Mutational analysis of a minibinder designed against ribonuclease VapC

Target, ribonuclease VapC from Burkholderiales (possibly a single domain): MYLLDTNTLIYFFKQQGQVAAHLKNIAASQIAIPSVVLFELEYGIFRSTRPERQRKGIDAALKVYGVLSLGDKAARSAAQIKYTLEAAGTPIGHFDLLIAGMALAHDLTLVTRNIREFECVPGLKVENWYE

Starting design, a 74-residue minibinder: SLPEMTFEEFLERLEEIYEEYKEEYAEEHSDEEIKAVYEDFLADVAENNPTTTQENGKWILLLIALFNALGGAF

Structure prediction before any mutation:
């Protein structure tokens, strides 16, 4: 099962990279959208010059794919990741910590173009669907 | 959850979306350009033969994303 970051979904909506090809070949039940990604997508609509067109696409995705809440397990996992990475001198952004925690807590593969941001997270499976 | 639909209802939904976007984009894109995009998409649908409600929903999403990209939604 796969957990998508915000930029991966934006690439999908722009028909950029290989994201649409991956989604075409993967059963819809294998895809999850983090609730923190939903936050970013909703904020993006408020800033959009084409909010109605963006709303149609985002709402269609939410009908098809499950939204994964942050939850207790992911929050605890994110805190452990934060501690481990700070001790190693390789901190990552707070938003990325939460998404990484969600992926580890649920044994999901994180889909992101920013592989380097997550390479230091022990045990995290990461794929790049842009390249 | 997504409502149950037959394959015929799924195809009718795709055609409704196509007609909606053709009308909405009429001043931005020719009917021939939008039709060519839609026909290529239908060839993909035929090749993949979606059979579940969730898979039909995925193909509806794929079409909406395709047309939204054409219209520069993002």
């Amino acid at each position: 099962m796969y957990l998508l970051d915000t930029n991966t979904l934006i690439y999908f909506f722009k028909q950029q990279g290989q994201v649409a090809a991956h989604l075409k070949n993967i059963a819809a039940s294998q895809i999850a959208i983090p609730s923190v990604v939903l936050f970013e997508l909703e904020y993006g609509i408020f800033r959009s010059t084409r909010p109605e067109r963006q709303r149609k696409g985002i709402d269609a995705a939410l009908k098809v794919y499950g939204v994964l809440s942050l939850g207790d397990k992911a929050a605890r996992s994110a805190a452990q990741i934060k501690y481990t990475l700070e001790a190693a001198g390789t901190p990552i952004g707070h938003f990325d910590l939460l998404i990484a925690g969600m992926a580890l807590a649920h044994d999901l593969t994180l889909v992101t173009r920013n592989i380097r941001e997550f390479e230091c997270v022990p045990g995290l499976k990461v794929e790049n669907w842009y390249e | 959850s997504l409502p149950e639909m037959t394959f015929e209802e799924f195809l009718e939904r795709l055609e409704e979306i196509y007609e909606e976007y053709k009308e909405e984009y009429a001043e931005e894109h020719s009917d021939e350009e939008i039709k060519a995009v839609y026909e290529d998409f239908l060839a993909d649908v035929a090749e993949n033969n979606p059979t579940t409600t969730q898979e039909n929903g995925k193909w509806i999403l794929l079409l909406i994303a395709l047309f939204n990209a054409l219209g520069g939604a993002f």

The site combined a nonpolar surface, including target F12, F13, I58, A60 and V64, with the basic target residues K14, K24, R50, R53 and K56. The binder laid helix 3 and its C-terminal tail along this surface, with helix 1 beside target R53 and K56. All structures and outcomes described here were computed, and none came from an assay. Each variant was built on the incumbent, the best design up to that point, and compared with it. Mutated positions always refer to the binder.

Variant 1 combined Y to E at position 21 with K to D at position 58, and ranked far worse. No reliable complex was predicted. Binder Y21 in helix 1 had only grazed target K56, whereas binder K58 in helix 3 had hydrogen-bonded to the backbone of target L23, K24 and I26. Aspartate cannot donate such bonds, a plausible cause, although the mutations were not separated.

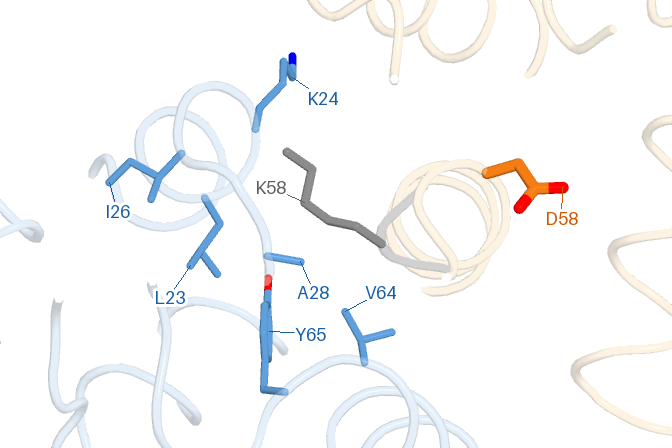
K to D at position 58, overlaid on the incumbent's pose near target L23, K24 and I26, with the old side chain gray, the new one orange and target residues blue. Throughout, dashed lines are the polar contacts of just the one model drawn; a bond that most other predictions lack is treated as absent in the text.

With E to K at position 24 and L to R at position 62, variant 2 ranked far worse. Binder E24 in helix 1 had formed salt bridges with target R53 and K56, but the lysine merely brushed R53. In helix 3, a leucine resting on target F12 became an arginine close to target K24. Both mutations brought positive charge to a basic surface, suggesting repulsion.

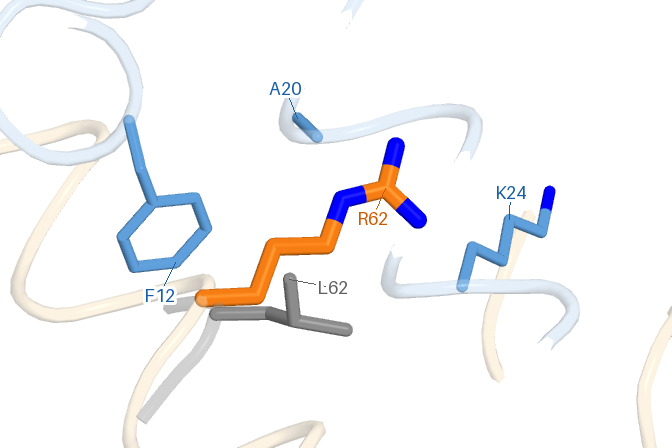
L to R at position 62, with target F12, A20 and K24.

Variant 3 carried K to L at position 58 and F to N at position 74. It ranked far worse, with no dependable binding mode. Leucine could not replace the lysine's hydrogen bonds, and a small polar asparagine was unlikely to replace the terminal phenylalanine, which had nestled among target I10, F13, K14, Q54 and I58. Either loss may have been responsible.

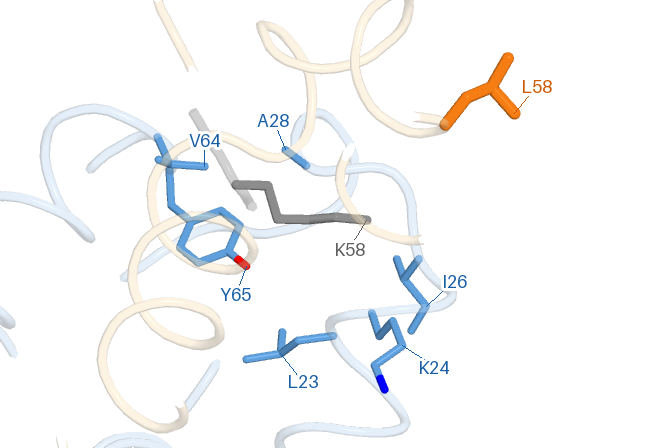
K to L at position 58, overlaid on the incumbent's pose near target L23, K24 and I26.

In variant 4, E to F at position 24 and G to V at position 57, the modelled interface deteriorated. The phenylalanine lay against target R53 and the valine in helix 3 met target V64, but the salt bridges from position 24 disappeared, as did the contact of binder L66 with target Q15. The added packing apparently did not compensate.

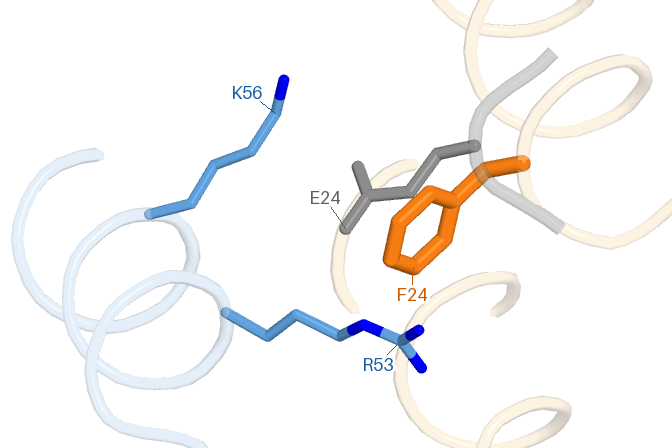
E to F at position 24, with target R53 and K56.

The single mutation Y to G at position 25 made variant 5 rank far worse, leaving the binder's placement uncertain. The tyrosine had leaned on target R53. Glycine removes that surface and tends to destabilize helices, so both the contact and the support of helix 1 may have mattered.

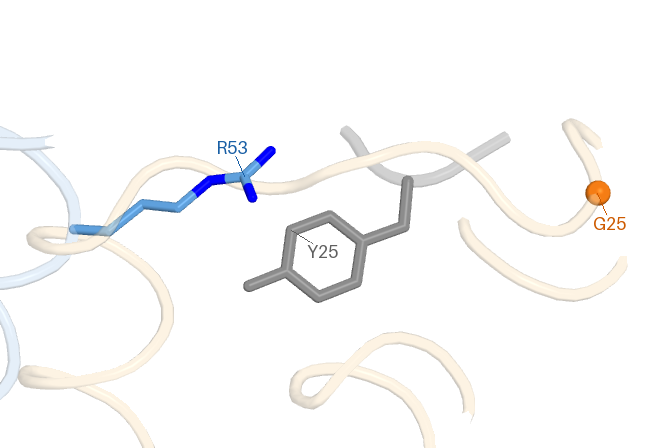
Y to G at position 25, overlaid on the incumbent's pose beside target R53.

Variant 6 paired K to R at position 58 with N to F at position 68 and ranked far worse. No trustworthy pose emerged. Arginine kept the charge, but its broader tip may have fitted poorly against the target backbone. Phenylalanine added bulk to helix 3 where binder N68 had hydrogen-bonded to the backbone of target R53. Their effects could not be distinguished.

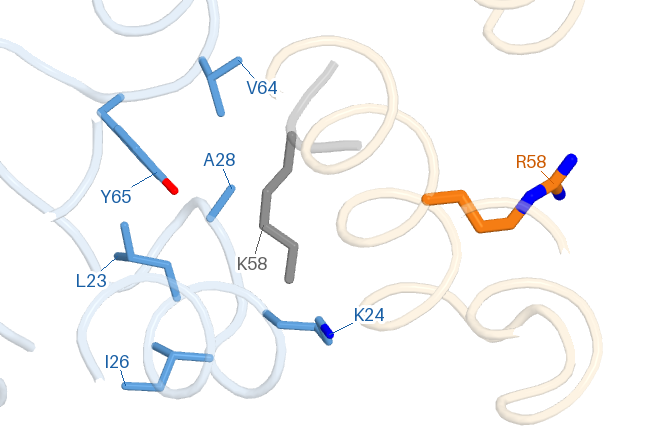
K to R at position 58, overlaid on the incumbent's pose near target L23, K24 and I26.

Variant 7, E to S at position 55, ranked far worse and could not be placed reliably. Binder E55, early in helix 3, had made a hydrogen bond to the backbone of target A28. Serine is shorter and less favorable in helices, so the cause may have been local structure as much as that bond.

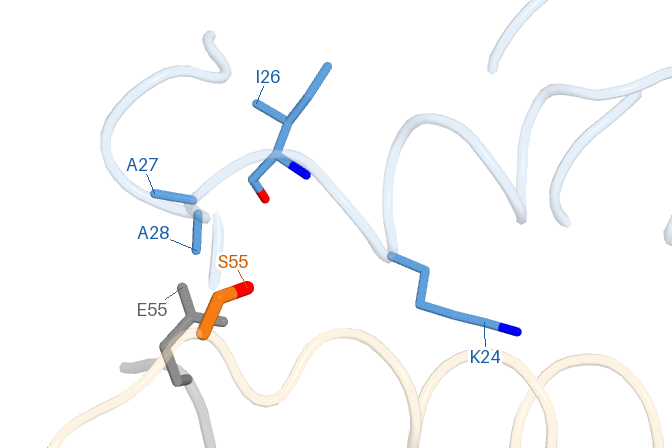
E to S at position 55, overlaid on the incumbent's pose near target A27 and A28.

Changing E to Q at both positions 28 and 55 left variant 8 ranking far worse, without a well-defined complex. Glutamine preserves glutamate's size but lacks its charge, precluding the salt bridges of binder E28 with target R50 and R53. The previous variant suggested that altering position 55 might have sufficed.

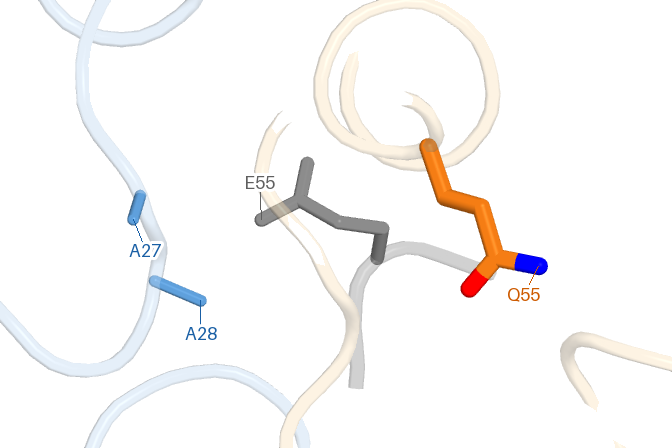
E to Q at position 55, with target A27 and A28.

Variant 9 introduced E to I at position 28 and N to D at position 48, and the modelled interface deteriorated sharply. The salt bridges from position 28 were lost, along with a glancing contact between binder N48 in helix 2 and target K24. Neither new residue engaged the target consistently. The binder also shifted, and its K58 lost the bond to target L23.

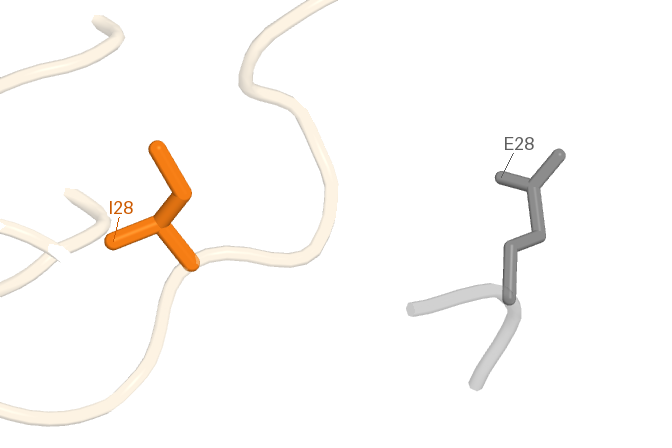
E to I at position 28, with the old binder overlaid on the new pose and no target residue near enough to draw.

Variant 10, E to D at both positions 20 and 28, ranked about the same and was not retained. Binder D20 in helix 1 kept the salt bridge to target K56 and added one to R53, while binder D28 lost its partners. The bridges from position 28 were therefore probably dispensable or offset by that gain.

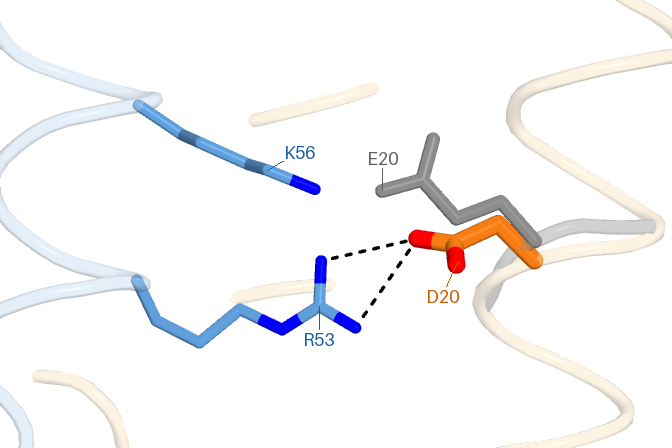
E to D at position 20, with target R53 and K56.

Together, G to S at position 57 and L to I at position 61 made variant 11 rank far worse. Its pose was unresolved. Binder L61 had sat among target F12, A60, A61, V64 and Y65. Isoleucine is similarly nonpolar but branches nearer the backbone and may have fitted poorly, although a polar serine beside target V64 could also have contributed.

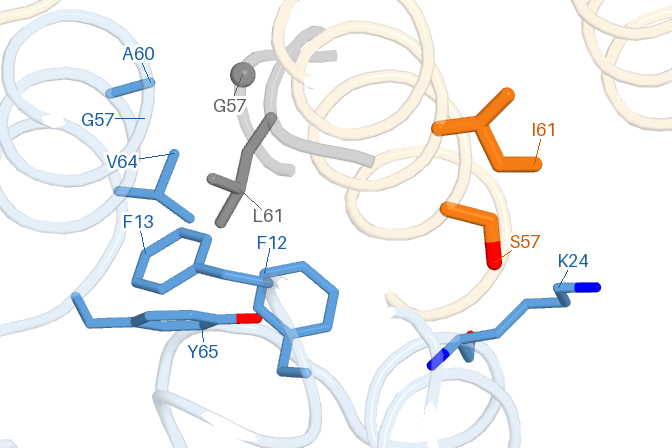
L to I at position 61 and G to S at position 57, overlaid on the incumbent's pose near target F12, A60, V64 and Y65.

Variant 12, E to A at position 20, left the ranking essentially unchanged, and the starting design remained the incumbent. The salt bridge to target K56 vanished, as did that between binder E28 and target R50. Neither seemed important, perhaps because binder E24 also paired with target K56.

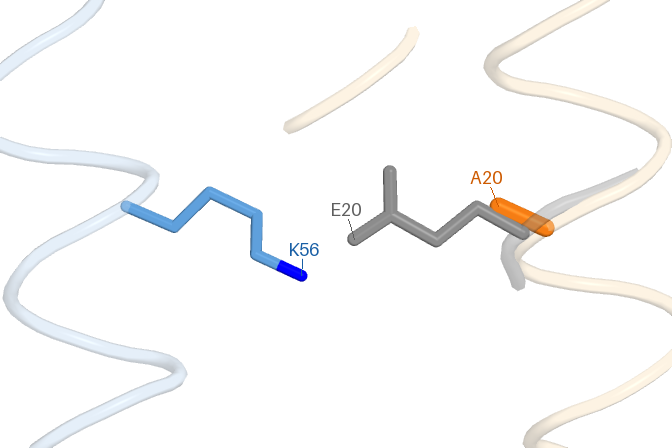
E to A at position 20, with target K56.

Variant 13 combined E to A at position 47 with N to Y at position 56. It ranked better and became the incumbent. Neither position, in helices 2 and 3 respectively, held a lasting target contact before or after. Binder I64 gained packing against target A60, while binder Q54 and E55 lost their hydrogen bonds to the target backbone. These contacts did not clearly explain the improvement, which may have arisen within the binder's fold. The result also argued against the bond from E55 being essential.

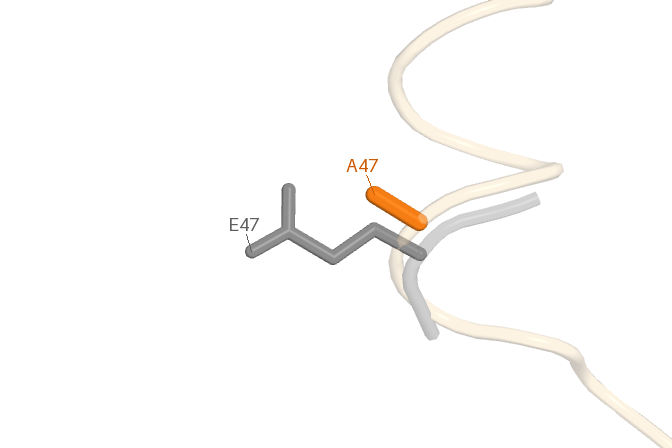
E to A at position 47, with no target residue near enough to draw.

Adding E to D at position 24 and F to L at position 74 made variant 14 rank worse. The shorter acid still paired with target R53 but no longer with K56. The leucine touched target F13, K14 and Q54 but missed I10 and I58. Both mutations preserved general character, suggesting that reach mattered at one or both positions.

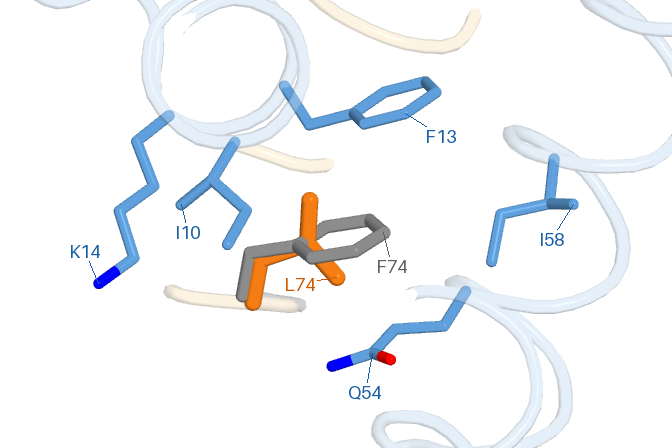
F to L at position 74, with target I10, F13, K14, Q54 and I58.

In variant 15, N to L at position 68, the modelled interface improved, and the mutation was carried forward. In the incumbent, binder N68 had only skimmed target F13, R53, Q54 and G57, whereas leucine packed against R53. Leucine favors helices and probably suited the aliphatic stretch of the arginine. The phenylalanine of variant 6 may have been too large, or its effect masked by the accompanying mutation.

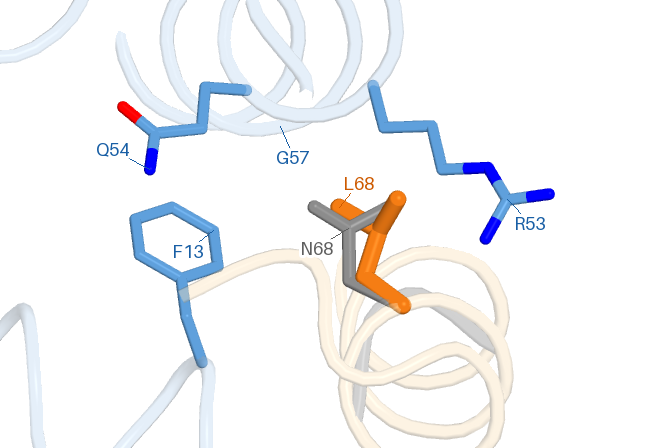
N to L at position 68, with target F13, R53, Q54 and G57.

Variant 16, with G to Q at position 72 and F to N at position 74, ranked worse. Position 72 exchanged a marginal contact with target R50 for one with K14, and the asparagine kept none of the phenylalanine's packing. Binder G71 and A73 also lost contacts with target R53. The tail had apparently loosened, through loss of its aromatic anchor, its flexible glycine or both.

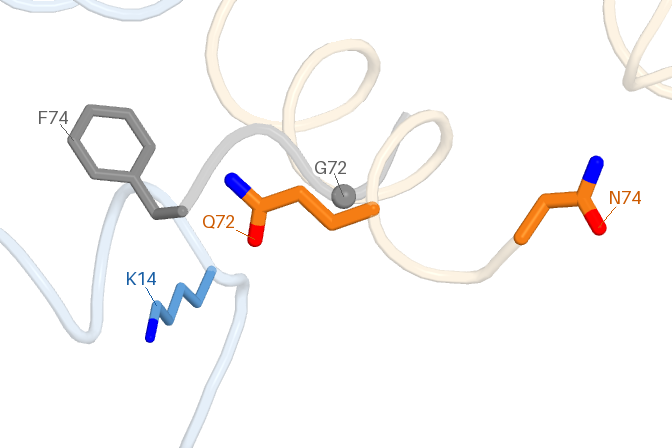
F to N at position 74 and G to Q at position 72 near target K14, with the old binder overlaid on the new pose.

The best design was variant 15, carrying E to A at position 47, N to Y at position 56 and N to L at position 68. It ranked far better than the start, and its interface was predicted with confidence.

Final design: SLPEMTFEEFLERLEEIYEEYKEEYAEEHSDEEIKAVYEDFLADVAANNPTTTQEYGKWILLLIALFLALGGAF

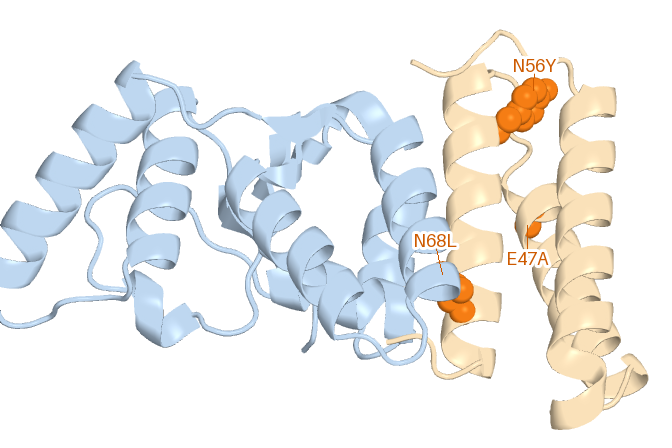
The final complex, with the target pale blue, the binder pale orange and side chains that differ from the start as orange spheres.

Overall, the predictions favored a nonpolar face on helix 3, with binder L61, L62 and A65 against target F12 and binder L68 against target R53, followed by an aromatic F74 reaching target I10 and I58. Around this face they favored lysine at position 58 for the target backbone, glutamate at position 24 for target R53 and K56, and tyrosine at position 25. Glutamate at position 55 and the binder pair A47 and Y56 were preferred for reasons the contacts left unclear, while position 20 tolerated change. Although several of these preferences rested on paired mutations, the predictions argued against adding positive charge near the basic residues, shrinking the terminal aromatic, reshaping the leucine at position 61 or placing glycine at position 25.